The target is the citrate lyase gamma subunit from Thermanaerovibrio.

Target sequence: MMAGDGSPAVCLGGVLELIVESRAGTLESSDCLVCVYPSDRVEVRLKGVCARMYPERTRALVEEGLCRMGITGALVEIQDQGAILPTLRARLKTALSRAVGGVEG

Starting minibinder: MKELLKKLIELIENPKTSAEEILSLYKDIIEAASGKEREDAIIFYNFSVKALEKGSYDEMIELLKESAEYLLEKLEN

Predicted complex (target, then binder):
């Protein structure tokens, strides 16, 4: 709950945990496949365009997404086929929402 | 185009809005867009239609919401 000290946004929701593994997206051109798995910690594994070109930016985007949703542990795998950031954000949010809601897939 | 994007966000946040109504508004956004933004919007629309065909409304909603925020940011910069 930090305000005004240069810190990233603090998670304001409750603590959420992934109940199941889930995924969103595809390996089509301009898309990405985001797979998420329950874990006690945050791990990010990148493949494809984001791994080669924007690994730090992509990791930051994943950490931001987890923080905003109040998730403190997840394994996130992203296989990127050239998705622009809003596509990647959408796939990440969908996959995480499915996994915290107990919906595979 | 800015007003259409704001309306889209409002429609998405309304749980009674149908998928058809949301996609219809998005087509109006594509018609108003040009250049790179139009190309991006077409991609988001196509992915959203594919999500709807699979019955994955959660995918459609997140795609269109993120696209709207993205396009609004482009107009402000």
């Amino acid at each position: 709950m930090m305000a005004g000290d240069g810190s990233p946004a603090v998670c304001l929701g409750g603590v959420l945990e992934l109940i199941v593994e889930s995924r969103a997206g595809t390996l089509e051109s301009s898309d990405c496949l985001v797979c998420v798995y329950p874990s006690d910690r945050v791990e990010v594994r990148l493949k494809g365009v984001c791994a080669r070109m924007y690994p730090e930016r992509t990791r930051a985007l994943v950490e931001e997404g987890l923080c905003r949703m109040g998730i403190t542990g997840a394994l996130v795998e992203i296989q990127d086929q050239g998705a622009i950031l809003p596509t990647l954000r959408a796939r990440l949010k969908t996959a995480l929402s499915r996994a915290v809601g107990g919906v595979e897939g | 185009m800015k007003e259409l994007l704001k309306k889209l966000i409002e429609l998405i946040e309304n749980p009674k809005t149908s998928a058809e109504e949301i996609l219809s508004l998005y087509k109006d956004i594509i018609e108003a867009a040009s250049g790179k933004e139009r190309e991006d919007a077409i991609i988001f629309y196509n992915f959203s239609v594919k999500a709807l065909e699979k019955g994955s409304y959660d995918e459609m909603i997140e795609l269109l919401k993120e696209s709207a925020e993205y396009l609004l940011e482009k107009l402000e910069n």

All structures and effects of sequence changes described here were inferred from computational predictions rather than measured.

The first step changed Leu63 to Lys in the binder's fourth helix, which was predicted to be highly detrimental to binding. Leucine had rested against the target's Ala90 and Arg91, whereas the lysine variant could not be placed reliably on the target. A positive charge probably sat badly between a methyl group and an arginine. The starting design remained the parent, the design on which the next change was made.

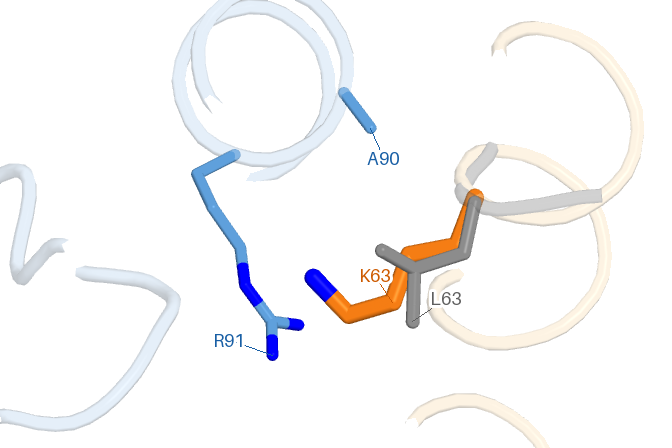
Leu63 to Lys laid onto the parent's pose, with the old side chain in gray, the new one in orange and the target's Ala90 and Arg91 in blue. The close-ups each come from a single predicted structure, whose polar contacts are dashed; the text counts only contacts that most of the models share.

Tyr70 to Pro, further along the same helix, gave much weaker predicted binding than the parent. The tyrosine had covered the target's Ile84 and Pro86, and with proline no convincing complex emerged. Proline both removes the aromatic ring and tends to disrupt helices, so either effect could have contributed.

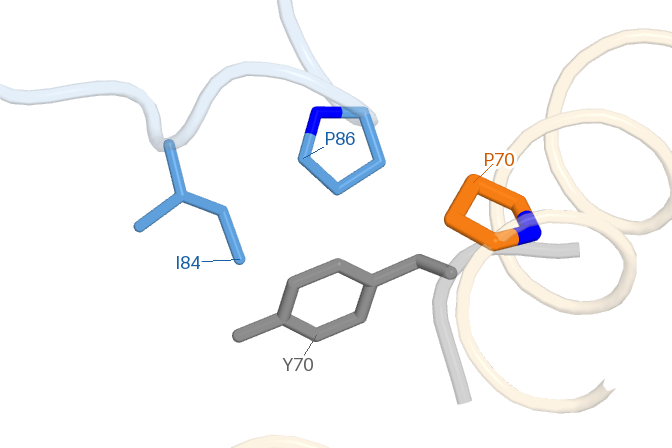
Tyr70 to Pro laid onto the parent's pose, beside the target's Ile84 and Pro86.

The Glu62 to Asp variant, also in the fourth helix, was expected to bind far more avidly than the parent. Glutamate had lain against the target's Ala90, Lys93 and Thr94. Aspartate kept the packing with Ala90 and Lys93, formed a salt bridge to Lys93 and hydrogen bonded to both the side chain and backbone of Thr94. Meanwhile, the binder's Glu66 lost its own bridge to Lys93. Shortening the side chain by a methylene apparently put the carboxylate where these polar partners could use it. This variant became the parent.

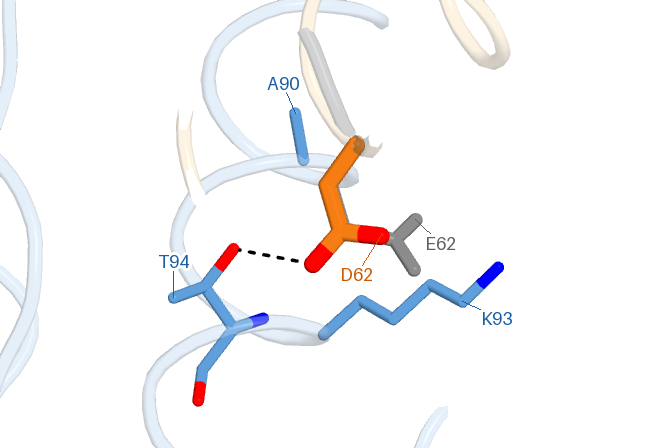
Glu62 to Asp, with the target's Ala90, Lys93 and Thr94.

All told, the Phe47 to Tyr variant was predicted to bind much more weakly. From the binder's third helix, phenylalanine had leaned on Ser30 and Asp31 in a target loop. Tyrosine kept the Asp31 contact and hydrogen bonded to the backbone of the target's Ser29, but lost the packing with Ser30. The new bond may not have repaid the cost of accommodating a hydroxyl and stripping away its water.

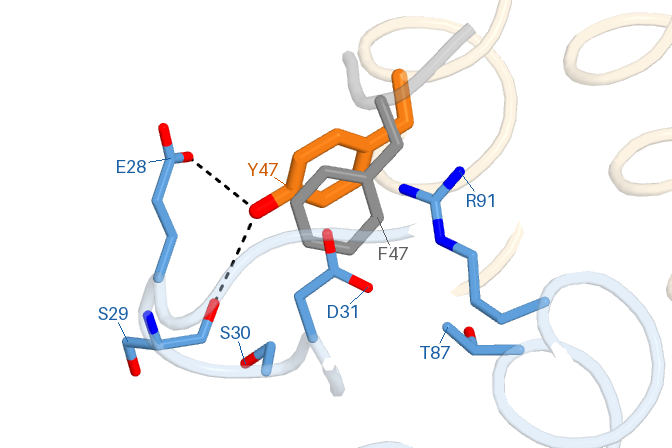
Phe47 to Tyr, with the target's Glu28, Ser29, Ser30 and Asp31.

With Tyr70 to Ser applied, modelled binding was sharply reduced. Where tyrosine had met the target's Ile84 and Pro86, the serine variant gave no dependable bound arrangement. Serine retains a hydroxyl, but is presumably too small and polar to cover that hydrophobic patch.

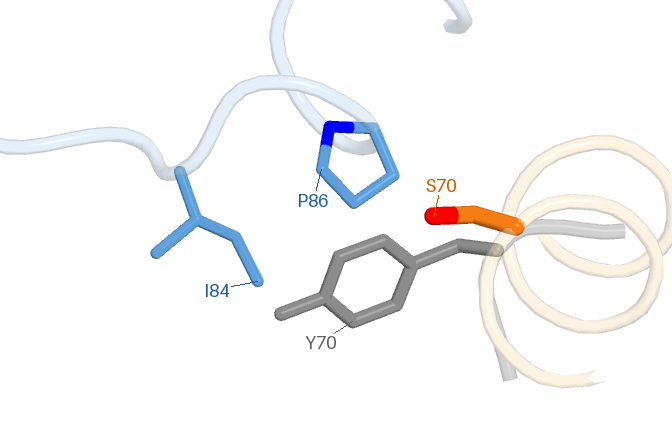
Tyr70 to Ser overlaid on the parent's pose, near the target's Ile84 and Pro86.

When Asp62 was changed to Ala, predicted binding was far worse. Alanine still touched the target's Ala90, but the salt bridge to Lys93 and the hydrogen bonds to Thr94 disappeared. This suggests that aspartate's advantage over glutamate came from well-placed polar contacts, and that simply making the side chain smaller was not enough.

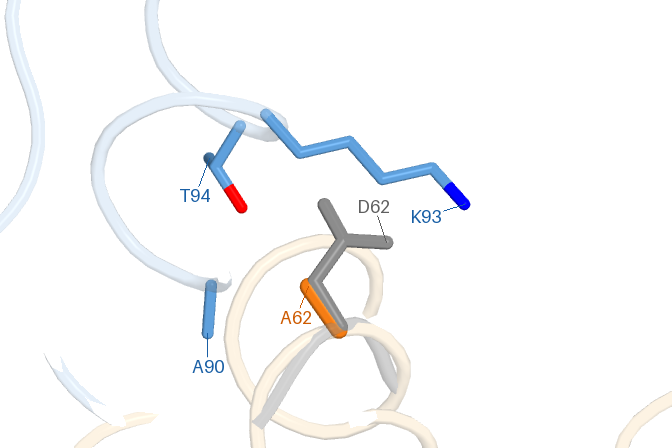
Asp62 to Ala, with the target's Ala90, Lys93 and Thr94.

Changing Tyr70 to Met was strongly detrimental to computed binding. The variant had no trustworthy placement to compare with tyrosine's fit against the target's Ile84 and Pro86. Methionine is fairly large and hydrophobic, so those properties alone seemed insufficient. Taken with proline and serine, it pointed to a need for a broad, rigid ring.

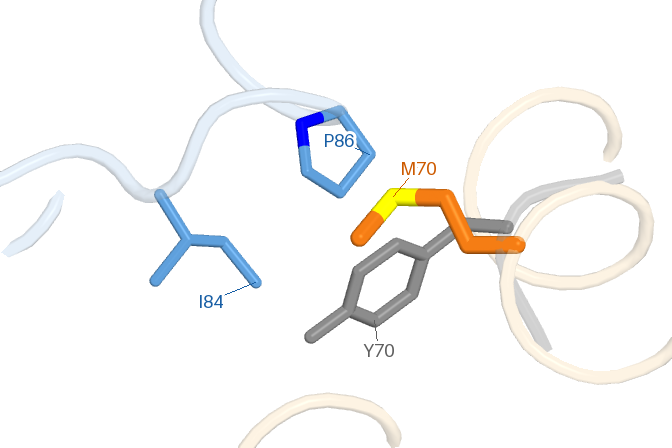
Tyr70 to Met superimposed on the parent's pose, with the target's Ile84 and Pro86.

Compared with the parent, Asp62 to Tyr came out much weaker in predicted binding. Tyrosine lay against the target's Ala90, Lys93 and Thr94, much as the original glutamate had, without aspartate's salt bridge or hydrogen bonds. Filling the space was apparently no substitute for that polar chemistry.

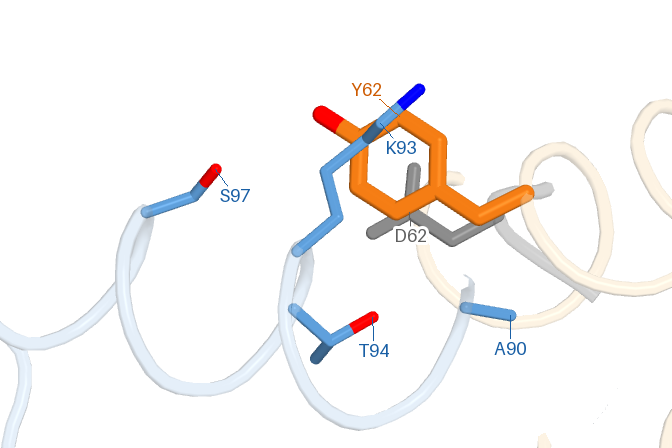
Asp62 to Tyr, with the target's Ala90, Lys93, Thr94 and Ser97.

The Leu63 to Gln variant was expected to bind far less avidly than the parent. Leucine's seat on the target's Ala90 and Arg91 gave way to an uncertain complex. Because glutamine is uncharged, repulsion alone could not explain both this result and the lysine one. More likely, the site favored a nonpolar side chain against the alanine and the arginine's hydrocarbon stem.

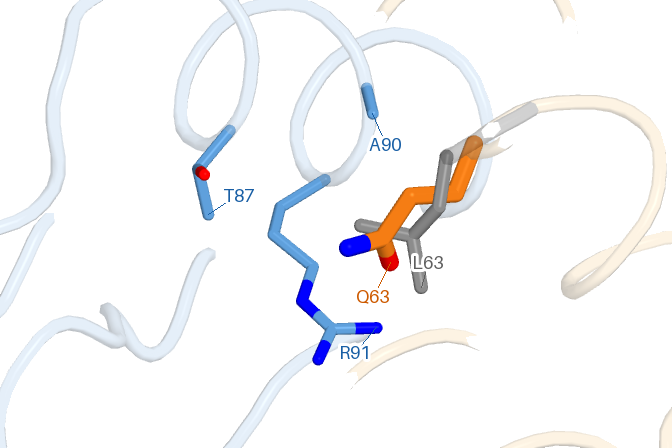
Leu63 to Gln laid onto the parent's pose, with the target's Thr87, Ala90 and Arg91.

Overall, the Glu66 to Ile variant was predicted to bind about as well as the parent. Glutamate, in the binder's fourth helix, had packed against the target's Pro86, Arg89 and Ala90. Isoleucine kept those contacts and added Lys93, although the binder's Asp62 lost touch with the target's Ala90, and its Tyr70 with Ile84. The charge at position 66 therefore seemed dispensable in this parent, but the change was not carried forward.

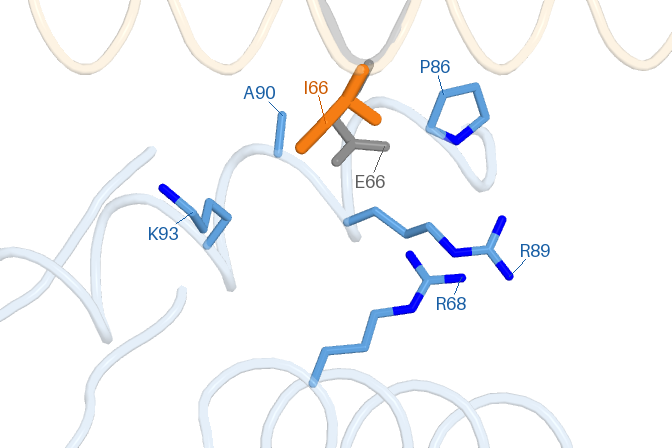
Glu66 to Ile, with the target's Pro86, Arg89, Ala90 and Lys93.

With Asp58 changed to Gly in the fourth helix, computed binding fell steeply. Aspartate had formed a salt bridge with the target's Arg98, while glycine only grazed Thr94. The binder's Ser56 picked up a hydrogen bond to Arg98, which evidently did not compensate. Losing the charge pair is a plausible cause, and glycine may also have loosened the helix.

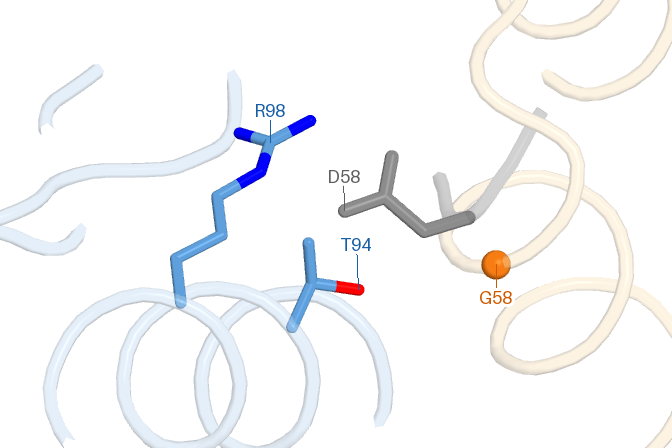
Asp58 to Gly, with the target's Thr94 and Arg98.

Under the Leu63 to Val change, modelled binding was much worse. Valine only brushed the target's Ala90 and Arg91, where leucine had packed. The binder's Phe47 gained contact with the target's Thr87, but its Asp62 lost the bridge to Lys93 and its Tyr70 left Ile84. Position 63 thus appeared to need leucine's reach as well as its nonpolar character.

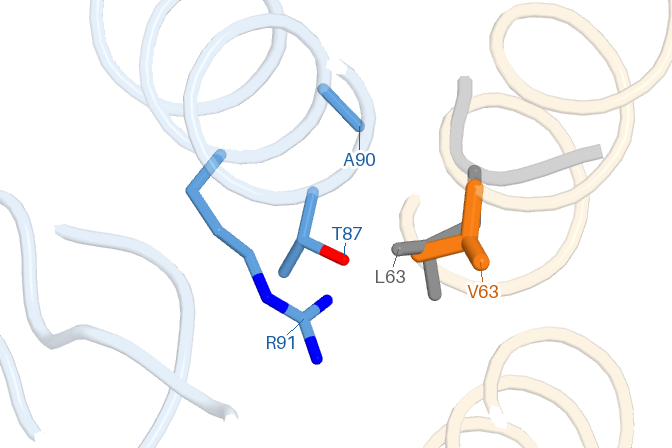
Leu63 to Val, with the target's Thr87, Ala90 and Arg91.

Lys36 to Phe, in the third helix, was predicted to be very harmful to binding. Lysine had made no consistent contact with the target. Phenylalanine made only glancing contact with the target's Arg89, and the binder shifted its position. The local contacts do not explain so large a loss.

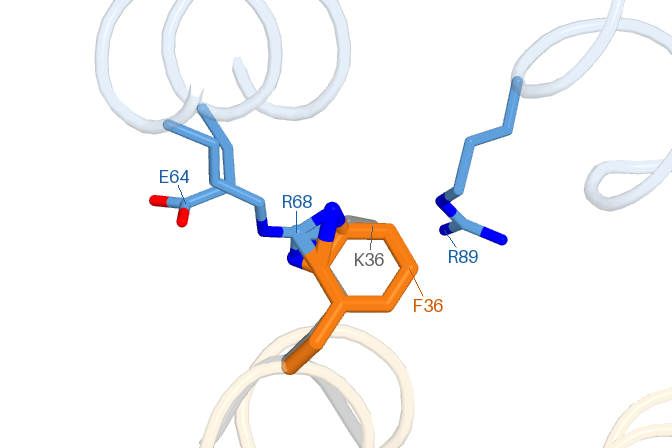
Lys36 to Phe, with the old binder laid onto the new pose beside the target's Glu64, Arg68 and Arg89.

Set against the parent, Glu66 to Leu gave far weaker computed binding. Leucine kept contact with the target's Arg89 and Ala90 but not Pro86, and the binder's Tyr70 lost the target's Ile84. That Ile84 contact had also gone in the tolerated isoleucine variant, so it cannot alone account for the drop. Side-chain shape may have mattered, since isoleucine reached Pro86 and Lys93 and its isomer did not.

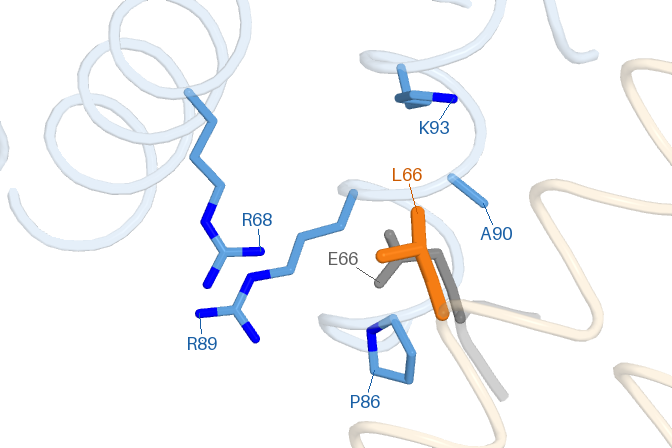
Glu66 to Leu, with the target's Pro86, Arg89, Ala90 and Lys93.

The Glu59 to Asp variant was expected to bind much less tightly than the parent. From the fourth helix, glutamate had formed salt bridges with the target's Arg91 and Arg98 while also lying against Arg98. Aspartate preserved the bridges but lost the packing. The extra methylene probably supplied useful contact surface and an easier reach to the arginines.

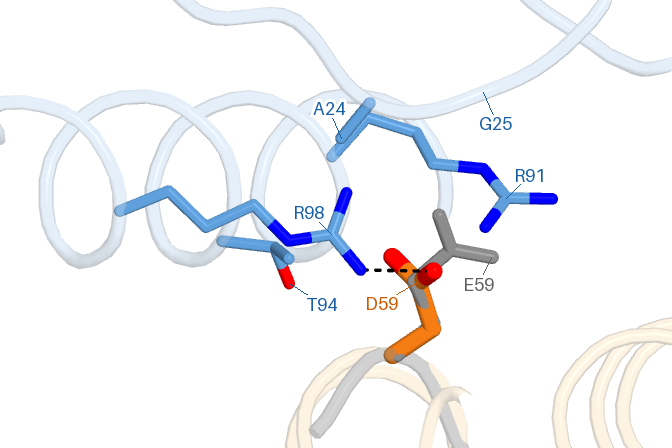
Glu59 to Asp, with the target's Arg91, Thr94 and Arg98.

The Asp40 to Gly variant, altered in the third helix, bound far more weakly in the prediction. Aspartate had rested on Ile84 in a target loop, and with glycine the binder had no well-defined position. Glycine might have hurt by removing that contact or by making the helix more flexible, and this step could not separate the two.

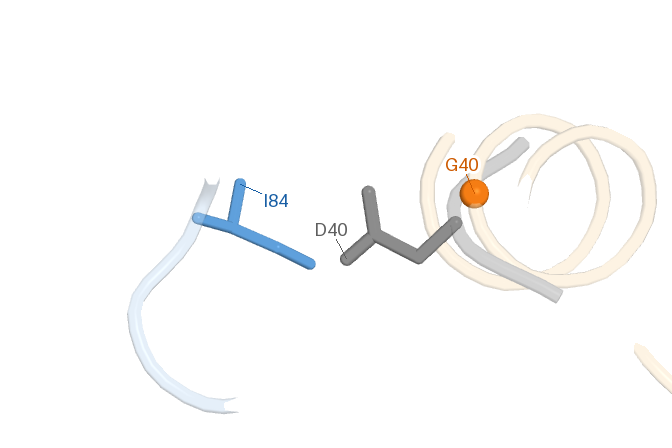
Asp40 to Gly overlaid on the parent's pose, beside the target's Ile84.

With Phe44 to His applied in the third helix, predicted binding was enhanced. Phenylalanine had packed against the target's Ile84, Pro86 and Thr87. Histidine gave up Ile84, kept the others and hydrogen bonded to the side chain and backbone of Thr87. Elsewhere, the binder's Phe47 gained packing with the target's Thr87, its Asp62 gained packing with Thr94, and its Tyr70 traded Ile84 for Leu85. Histidine probably suited the site by offering a flat ring for the proline and polar nitrogens for the threonine. This variant, which retained Asp62, became the parent.

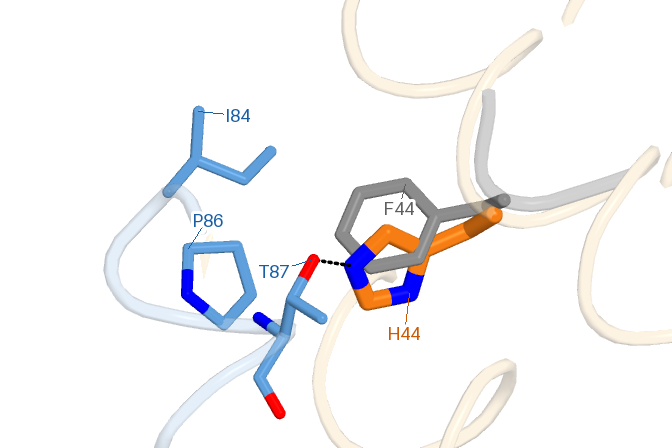
Phe44 to His, with the target's Ile84, Pro86 and Thr87.

When Glu59 to Asp was tried on this new parent, modelled binding was far worse. Glutamate had still bridged to the target's Arg91 and Arg98 and lain along Arg98, but this time the aspartate variant yielded no reliable complex. The apparent preference for the longer acid held with either Phe or His at binder position 44.

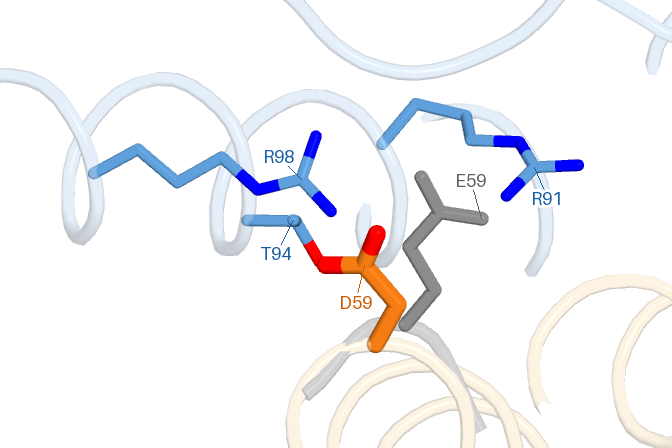
Glu59 to Asp laid onto the parent's pose, with the target's Arg91, Thr94 and Arg98.

The best design overall combined Glu62 to Asp with Phe44 to His. It had a confidently modelled interface and was predicted to bind far better than the starting design.

Final sequence: MKELLKKLIELIENPKTSAEEILSLYKDIIEAASGKEREDAIIHYNFSVKALEKGSYDEMIDLLKESAEYLLEKLEN

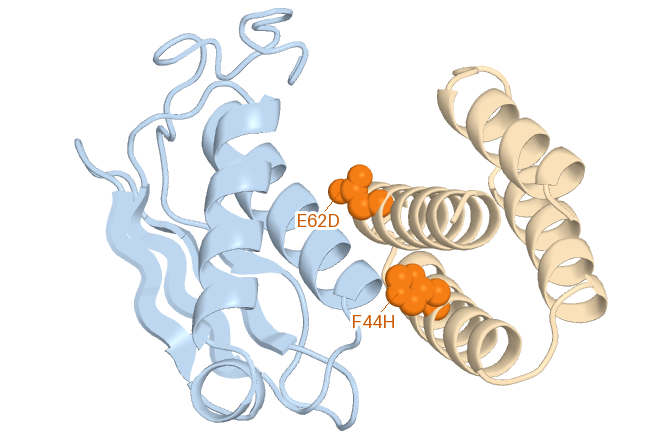
The whole final complex, with the target in pale blue, the binder in pale orange and the changed side chains, His44 and Asp62, as orange spheres.

For this target, the predictions favored a binder whose third and fourth helices covered the target's Ile84 to Arg98 and reached the loop from Glu28 to Asp31. The target's basic residues were met by acids, with binder Asp58 facing Arg98 and Glu59 spanning Arg91 and Arg98. Acid length mattered in opposite directions: binder position 59 favored the longer glutamate, while position 62 favored the shorter aspartate. In the final complex, Asp62 still hydrogen bonded to the target's Thr94 and packed against Lys93, though without a clear salt bridge. The binder's Lys50 paired with the target's Glu28, but was never varied.

For packing, the predictions favored binder Leu63 against the target's Ala90 and Arg91, Tyr70 over Pro86, Phe47 against Ser30 and Asp31, and a ring able to hydrogen bond, His44, at Thr87. Binder position 66 accepted Glu or Ile, but not Leu. The changes to avoid in the binder were polar or shorter side chains at 63, loss of the aromatic ring at 70, an added hydroxyl at 47, Ala or Tyr at 62, Asp at 59, Gly at 40 or 58, and Phe at 36.